The target was a carboxymuconolactone decarboxylase family protein from the DPANN group.

Target sequence: MAELFDKDYMKASAKFKEASKEQVEAFKKYKETLTKGPFDKKTSELLMLAAGIAIQCDYCIDSHSKKAKAAGATSEELAFVVHLAAEVKHGATVSYGLKALQE

Starting nanobody, numbered sequentially: QVQLVESGGGLVQPGGSLRLSCAASGFDFELYVMNWYRQVPGQGLEWVTSITLSGRAAYADSVKGRFTVSRDNPKSTVSLQMNSLKPEDTGVYYCMAFDFDDFDDDHWGQGTQVTVSS

A model of the two together, with the target as the first chain:
């Protein structure tokens, strides 16, 4: 099973935060505004999960799937999010792949 | 009032075992990556292990196969089972809570002493 948050990750994360204090502070304020948005917590986590799946972010999937479950998401809802993300990837792949048929 | 309290440290002979526990309060424990670090005498702070929200674990090479991290979300605790202990494992062990996607300040416990000696 792939490891997340290993030695190299945790060391790099600490260095990133140390070198990026202003950006981290601005990002915390930005993140706070997202919690006050037009979607409830479950919907917001499912949307972030779909985006994480589409960009293939294992860290995002681990976090947002658990946070969505904690906010009441069912296994059926999680599976459907996978299908929706896959549909977006399908469209992107076909659209880009049509270049192979162009003369 | 975020709080992390480690326990279970002590004196043990080489080859022995200890189980450390970390009790969390004041935050949504299940939504954090939990870590164990240790301060080894004469050296800096060393990452030992992490366990994700979903229970996926990672280990430092020096402890892999000997240490096992686990979490009990209903009880807001993370535990470290340490087997086949060596004198090199001597140090102060800290638990730490980390939120991957919020850049929140890390939460640290006060530590528990582990001494592996004849």
């Amino acid at each position: 099973m792939a490891e997340l948050f290993d030695k190299d990750y945790m060391k790099a994360s600490a260095k990133f935060k140390e070198a990026s204090k202003e950006q981290v502070e601005a990002f915390k304020k930005y993140k706070e505004t997202l919690t006050k948005g037009p979607f409830d917590k479950k919907t917001s986590e499912l949307l972030m999960l779909a985006a994480g799946i589409a960009i293939q972010c294992d860290y995002c999937i681990d976090s947002h799937s658990k946070k969505a479950k904690a906010a009441g998401a069912t296994s059926e809802e999680l599976a459907f999010v996978v299908h929706l993300a896959a549909e977006v990837k399908h469209g992107a792949t076909v659209s880009y792949g049509l270049k192979a048929l162009q003369e | 009032q975020v709080q992390l309290v480690e326990s279970g440290g002590g004196l043990v002979q080489p080859g022995g075992s200890l189980r450390l526990s970390c009790a969390a309060s004041g935050f949504d424990f299940e939504l954090y990556v939990m870590n164990w670090y240790r301060q080894v005498p004469g050296q800096g702070l060393e990452w030992v292990t992490s366990i994700t929200l979903s229970g996926r674990a990672a280990y430092a090479d020096s402890v892999k196969g000997r240490f096992t991290v686990s979490r009990d979300n209903p009880k807001s605790t993370v535990s470290l089972q340490m087997n086949s202990l060596k004198p090199e494992d001597t140090g102060v062990y800290y638990c730490m809570a980390f939120d991957f996607d919020d850049f929140d300040d890390d939460h640290w416990g006060q530590g528990t002493q582990v001494t592996v000696s004849s």

All structures and changes in binding were computational predictions, and none was confirmed by measurement.

## Candidate 1

Mutating nanobody alanine 57 to threonine, in CDR2, was expected to strengthen the complex. Both side chains only grazed target Glu3, so the contacts did not explain the gain. Thr57 entered the baseline, the best design so far.

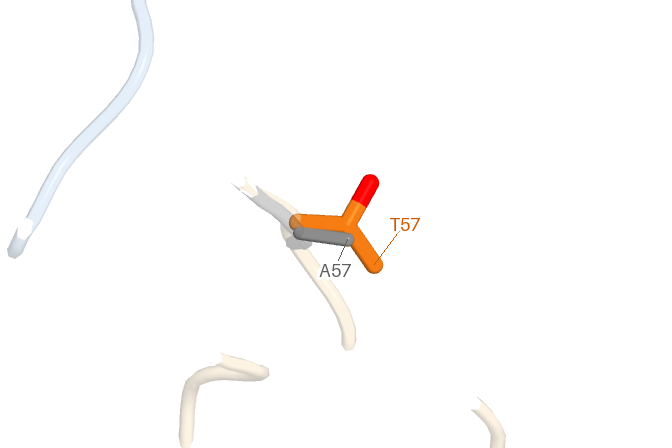
Alanine 57 to threonine, with no target residue near enough to draw; close-ups show old side chains in gray, new ones in orange and target residues in blue. Only one of the repeated predictions is pictured each time, with dashes for its possible hydrogen bonds; the text follows the consensus of the predictions, so the two can differ.

## Candidate 2

Relative to the baseline, valine 33 to isoleucine (CDR1) with alanine 58 to serine (CDR2) was predicted to bind far worse. Val33 had rested against target Phe5, and Ala58 against target Glu3 and Asp6. The variant could not be placed reliably on the target, so neither mutation could be singled out, and both were dropped.

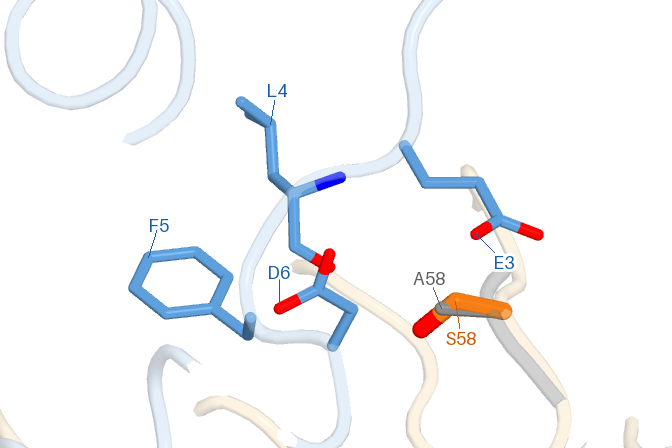
Alanine 58 to serine, overlaid on the earlier pose, with target Glu3, Leu4, Phe5 and Asp6.

## Candidate 3

Per the model, valine 33 to glutamine probably impaired recognition severely. No reliable binding geometry emerged. A longer, polar side chain was plausibly a poor substitute for valine against the nonpolar ring of target Phe5, and Val33 was kept.

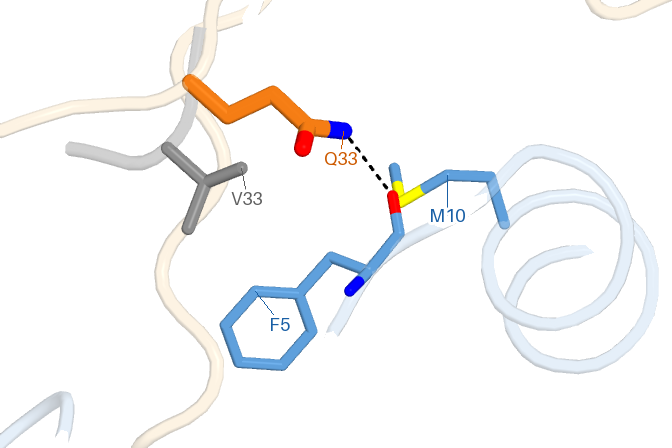
Valine 33 to glutamine, with target Phe5 and Met10.

## Candidate 4

The variant carrying only alanine 58 to serine showed reduced predicted binding. Ser58 kept the contact with target Glu3, left target Asp6, and both touched target Phe5 and hydrogen-bonded to its backbone. Meanwhile, binder Ser50 lost its own bond to that backbone. The new hydroxyl may have displaced an existing interaction instead of adding one. Ala58 was retained.

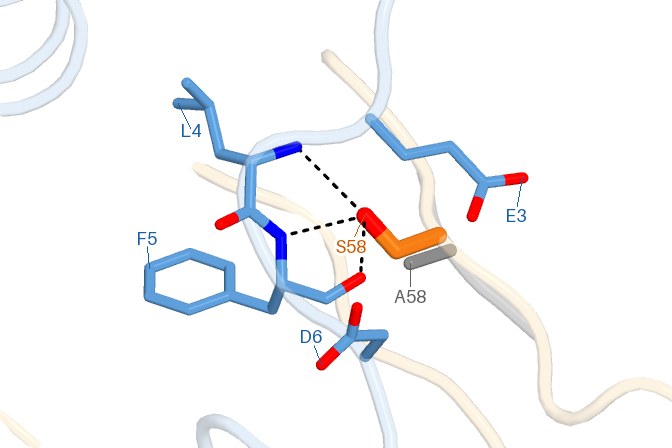
Alanine 58 to serine, with target Glu3, Leu4, Phe5 and Asp6.

## Candidate 5

Aspartate 101 to glutamate and phenylalanine 103 to tyrosine, both in CDR3, were together expected to strengthen the complex. Asp101 had formed hydrogen bonds with target Lys31 and Ser63 and a salt bridge with target Lys67. The longer Glu101 instead lay against target His64 and hydrogen-bonded to it.

Tyr103 covered the same largely nonpolar target patch as before (Phe16, Lys17, Val24 and Phe27), but without the backbone hydrogen bond to Lys17. The reach to His64 may have helped, although this candidate did not separate the mutations. Both joined the baseline.

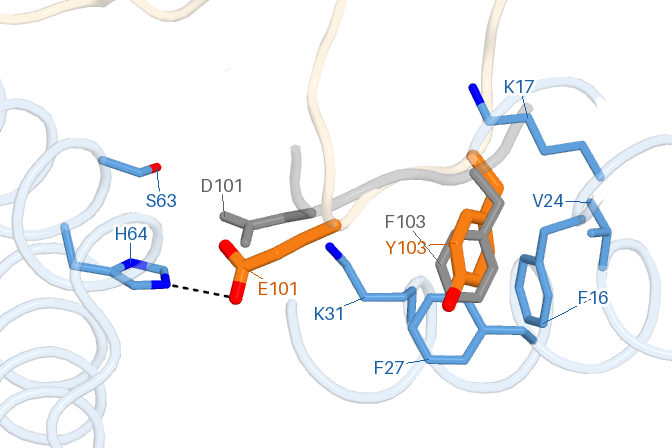
Aspartate 101 to glutamate and phenylalanine 103 to tyrosine, with target Phe16, Lys17, Val24, Phe27, Lys31, Ser63 and His64.

## Candidate 6

Introduced into the updated baseline, valine 33 to glutamine was predicted to bind far worse. Gln33 touched target Phe5 and hydrogen-bonded to its backbone, but the nanobody shifted. Binder Ser50 lost its bond to Phe5, and framework Trp47 lost target Asp6 and Met10. New contacts with target Tyr59 and Lys66 apparently did not compensate, and Val33 stayed.

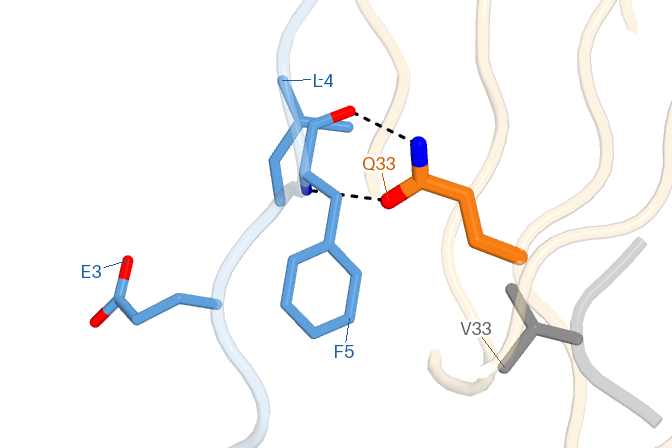
Valine 33 to glutamine, with target Glu3, Leu4 and Phe5.

## Candidate 7

In the model, phenylalanine 98 to glutamate, in CDR3, greatly impaired recognition. Phe98 had sat against target Phe5, Tyr9 and Met10, whereas the variant had no dependable placement. Burying a carboxylate in this hydrophobic cluster would probably have been costly. The mutation was discarded.

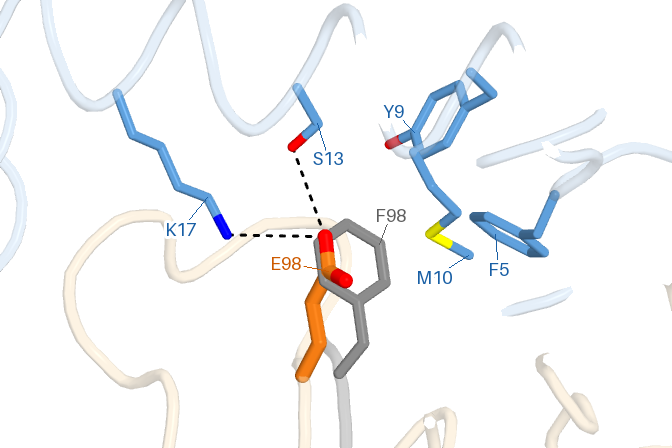
Phenylalanine 98 to glutamate, with target Phe5, Tyr9, Met10, Ser13 and Lys17.

## Candidate 8

The variant combining alanine 58 to serine with aspartate 104 to alanine (CDR3) showed sharply reduced predicted binding. Ser58 again bonded to the backbone of target Phe5 and left target Asp6. Asp104 had lacked a stable partner, while Ala104 touched target Lys28. Removing an acid near this lysine may have compounded the cost of Ser58, but the alanine was never tested alone. Neither was kept.

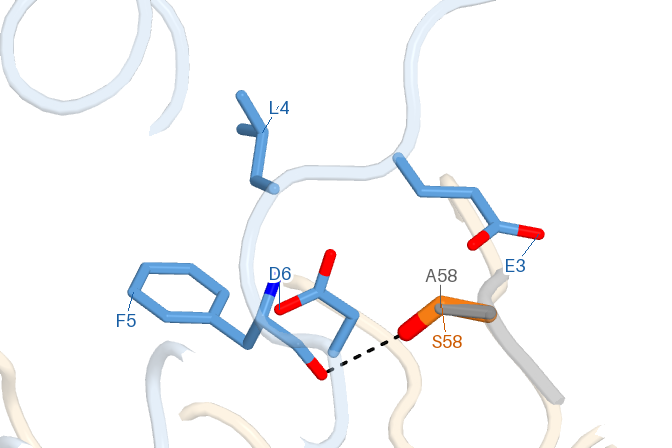
Alanine 58 to serine, with target Glu3, Leu4, Phe5 and Asp6.

## Candidate 9

Serine 54 to glutamate with alanine 58 to isoleucine, both in CDR2, was expected to weaken the complex greatly. Ser54 had hydrogen-bonded to target Asp62 and touched target Lys66. The variant could not be positioned with confidence. Repulsion between Glu54 and Asp62, or crowding of Ile58 against target Glu3 and Asp6, might have been responsible. The baseline stood.

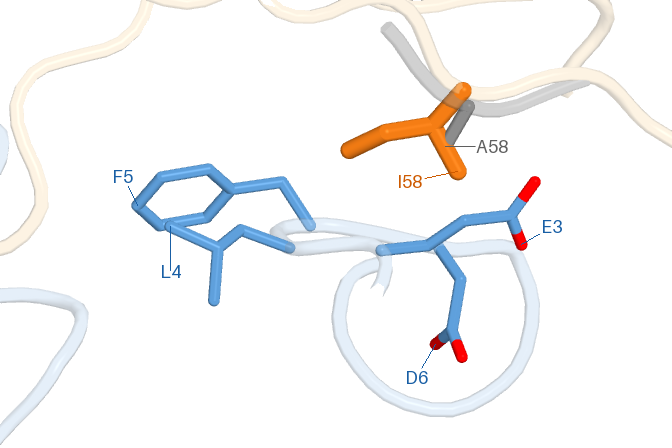
Alanine 58 to isoleucine, superimposed on the earlier pose, with target Glu3, Leu4, Phe5 and Asp6.

## Candidate 10

Compared with the baseline, glutamate 30 to glutamine with asparagine 35 to isoleucine, both in CDR1, was predicted to bind better. Position 30 remained at the fringe, near target Ala70. Asn35 had scarcely reached target Met10, but Ile35 packed against it, while binder Trp47 lost that contact. Binder Ser50 also gained packing against target Phe5. A nonpolar partner for methionine was a plausible source of the gain, though neither mutation was isolated. Both were carried forward.

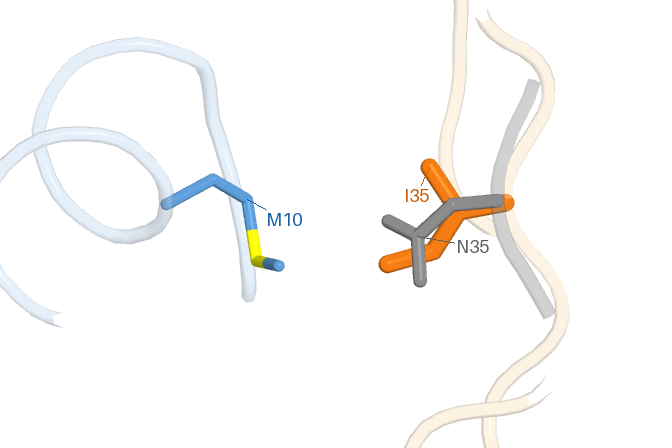
Asparagine 35 to isoleucine, with target Met10.

## Candidate 11

According to the model, threonine 52 to valine, in CDR2, probably impaired recognition. The similarly shaped valine still contacted target Leu4, Phe5 and Asp62, but could not hydrogen-bond to Asp62. The salt bridge from binder Asp99 to target Lys67 also disappeared. Despite new bonds from binder Trp47 and Ser54, the threonine hydroxyl appeared to matter, and Thr52 was retained.

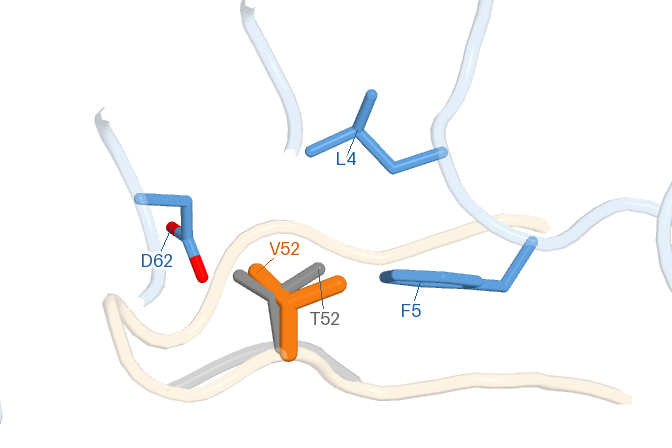
Threonine 52 to valine, with target Leu4, Phe5 and Asp62.

## Candidate 12

The variant reverting tyrosine 103 to phenylalanine showed essentially unchanged predicted binding. Phe103 stayed against target Phe16 and Lys17 and regained the backbone bond to Lys17, but lost target Val24 and Phe27. Neighboring CDR3 contacts also rearranged. Either ring thus seemed acceptable, which tentatively pointed to Glu101 as the source of the gain in candidate 5. The baseline kept Tyr103.

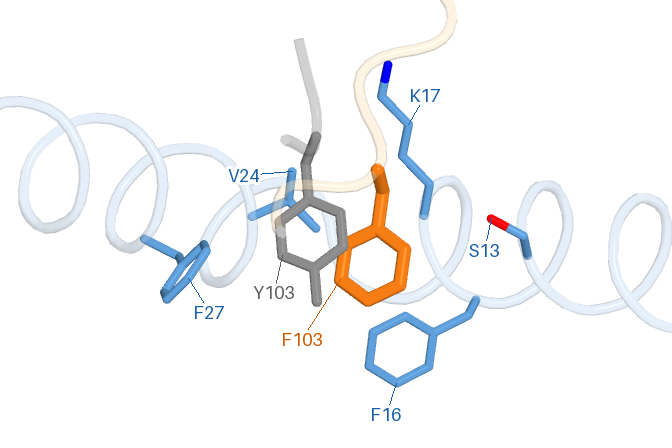
Tyrosine 103 to phenylalanine, with target Ser13, Phe16, Lys17, Val24 and Phe27.

## Candidate 13

Serine 54 to glycine with phenylalanine 98 to valine was expected to leave the complex much weaker. Gly54 lost the hydrogen bond to target Asp62 and only brushed it and target Lys66. Val98, probably too short, made no consistent contact with target Phe5, Tyr9 or Met10. Either loss could have dominated, and the pair was dropped.

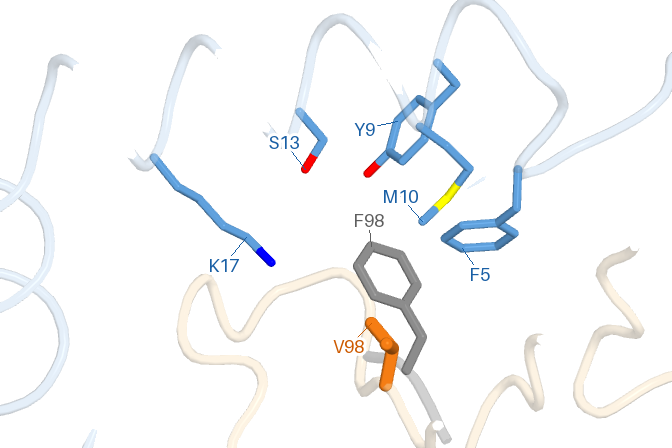
Phenylalanine 98 to valine, with target Phe5, Tyr9, Met10, Ser13 and Lys17.

## Candidate 14

Against the baseline, threonine 52 to glycine with aspartate 106 to glutamate (CDR3) was computed to bind far worse. Gly52 gave up the contacts with target Leu4, Phe5 and Asp62, making only a backbone hydrogen bond to target Glu3. Glu106 preserved the salt bridge with target Lys17. The missing threonine was therefore the likelier cause, although this was not proven. Neither mutation was adopted.

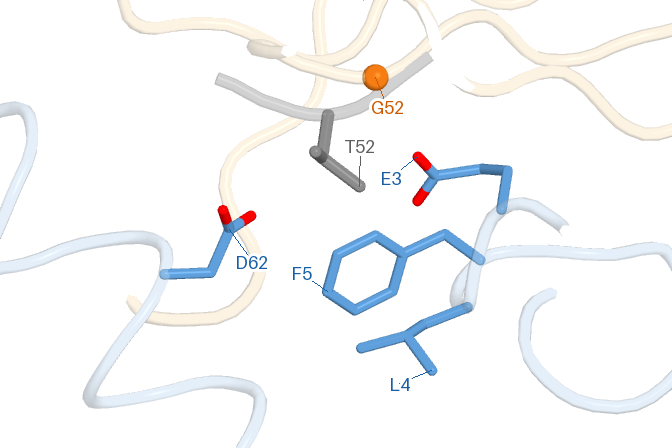
Threonine 52 to glycine, with target Glu3, Leu4, Phe5 and Asp62.

## Candidate 15

Per the model, leucine 53 to phenylalanine, in CDR2, probably impaired recognition greatly. Leu53 had lain along target Ser63, Lys66 and Lys67. Phe53 kept the backbone bond to target Asp62 and leaned onto that residue, but lost Lys67. Binder Ser54 also lost target Lys66, and binder Phe100 lost target Cys60. The rigid ring may have fitted this helical surface poorly, and Leu53 remained.

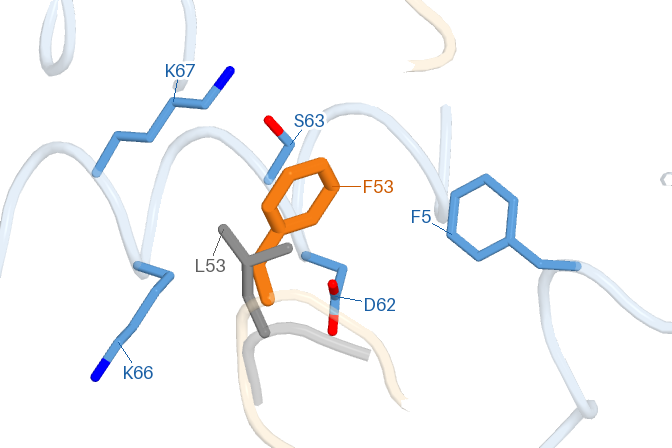
Leucine 53 to phenylalanine, with target Phe5, Asp62, Ser63, Lys66 and Lys67.

## Candidate 16

The phenylalanine 98 to methionine variant showed about the same predicted binding. Met98 still reached target Phe5 and Met10, though not Tyr9. Taken with the glutamate and valine variants, this suggested that the site needed nonpolar bulk and reach more than an aromatic ring. Phe98 stayed in the baseline.

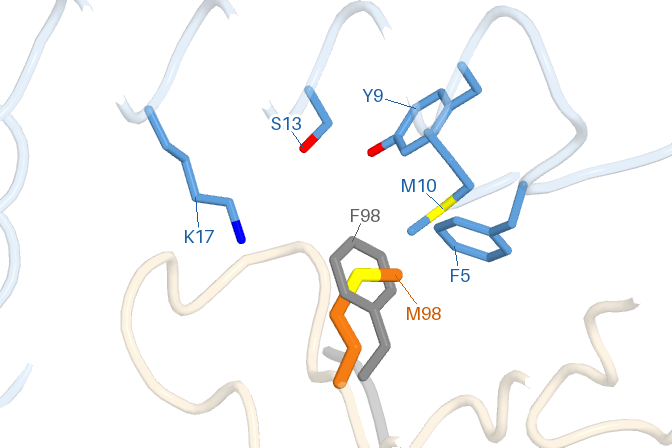
Phenylalanine 98 to methionine, with target Phe5, Tyr9, Met10, Ser13 and Lys17.

## Candidate 17

Serine 50 to arginine with arginine 56 to lysine, both in CDR2, was expected to weaken the complex substantially. Arg50 formed a salt bridge with target Glu3, and its backbone partner on the target changed from Phe5 to Leu4. Lys56 lost the packing against target Leu4 and the salt bridge with target Asp58 that arginine had provided. Binder Thr52 also lost its Leu4 and Phe5 contacts and its bond to Asp62. The new charge pair apparently could not offset this wider disruption, and both mutations were dropped.

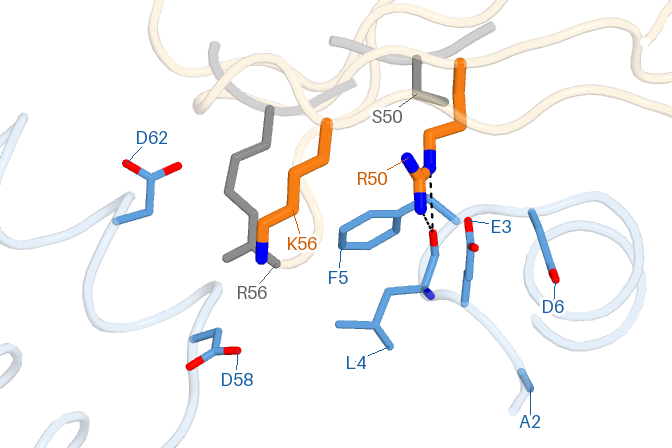
Serine 50 to arginine and arginine 56 to lysine, with target Glu3, Leu4, Phe5, Asp58 and Asp62.

## Candidate 18

Relative to the baseline, phenylalanine 100 to threonine, in CDR3, was predicted to bind worse. The ring had spanned target Phe5, Tyr59, Cys60 and Ser63, whereas Thr100 reached only Phe5. Binder Glu101 gained a salt bridge with target Lys31, but binder Asp99 lost its bridge with target Lys67. The smaller side chain presumably left the site underfilled. Phe100 was kept.

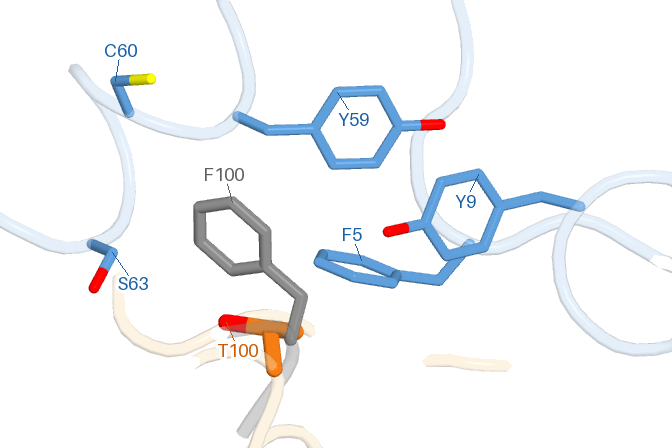
Phenylalanine 100 to threonine, with target Phe5, Tyr9, Tyr59, Cys60 and Ser63.

## Candidate 19

In the model, threonine 52 to valine with aspartate 104 to serine severely impaired recognition. Val52 kept target Leu4 and Phe5 but left Asp62, and binder Leu53 and Ser54 also lost their bonds to Asp62. Asp104, which in this baseline formed a salt bridge with target Lys28, gave way to a serine that merely touched it. Since Val52 alone had cost less, losing the acid probably added to the penalty. The baseline was unchanged.

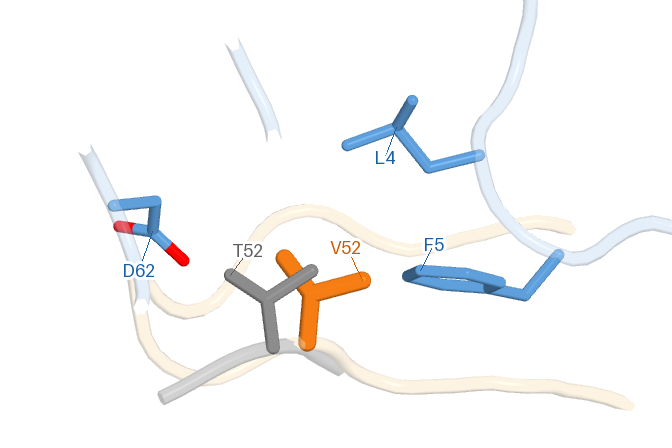
Threonine 52 to valine, with target Leu4, Phe5 and Asp62.

## Final design and target preferences

Candidate 10 was the best overall, with a confidently modelled interface and far better predicted binding than the start. It carried Gln30, Ile35, Thr57, Glu101 and Tyr103.

Final sequence: QVQLVESGGGLVQPGGSLRLSCAASGFDFQLYVMIWYRQVPGQGLEWVTSITLSGRTAYADSVKGRFTVSRDNPKSTVSLQMNSLKPEDTGVYYCMAFDFEDYDDDHWGQGTQVTVSS

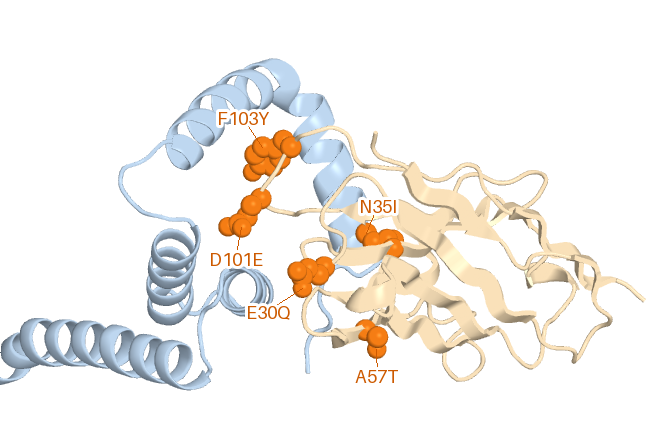
The final complex, with the target in pale blue, the nanobody in pale orange and side chains differing from the start as orange spheres.

The predictions favored nonpolar cover for target Phe5, Tyr9 and Met10. The binder supplied a compact valine at 33, isoleucine at 35, phenylalanine or methionine at 98, and a large ring at 100 that also reached target Tyr59 and Cys60. Either tyrosine or phenylalanine at binder 103 suited the patch around target Phe16.

In CDR2, they favored retaining the hydroxyls of Thr52 and Ser54 for target Asp62, Ser50 for the backbone of target Phe5, and Arg56 for target Asp58, along with Leu53 and a small Ala58. In CDR3, binder Glu101 reached target His64, and binder Asp99, Asp102, Asp104 and Asp106 paired with target Lys67, Lys31, Lys28 and Lys17, respectively. Support for Ile35, Ser50, Ser54, Arg56, Glu101 and Asp104 came only from paired mutations, and Asp99 and Asp102 were never varied.

The predictions disfavored polar or charged replacements at binder 33 and 98, short side chains at 98 and 100, loss of the hydroxyl at 52, phenylalanine at 53 and serine at 58. A new hydrogen bond or salt bridge did not improve predicted binding when it came at the expense of the established fit around target Phe5.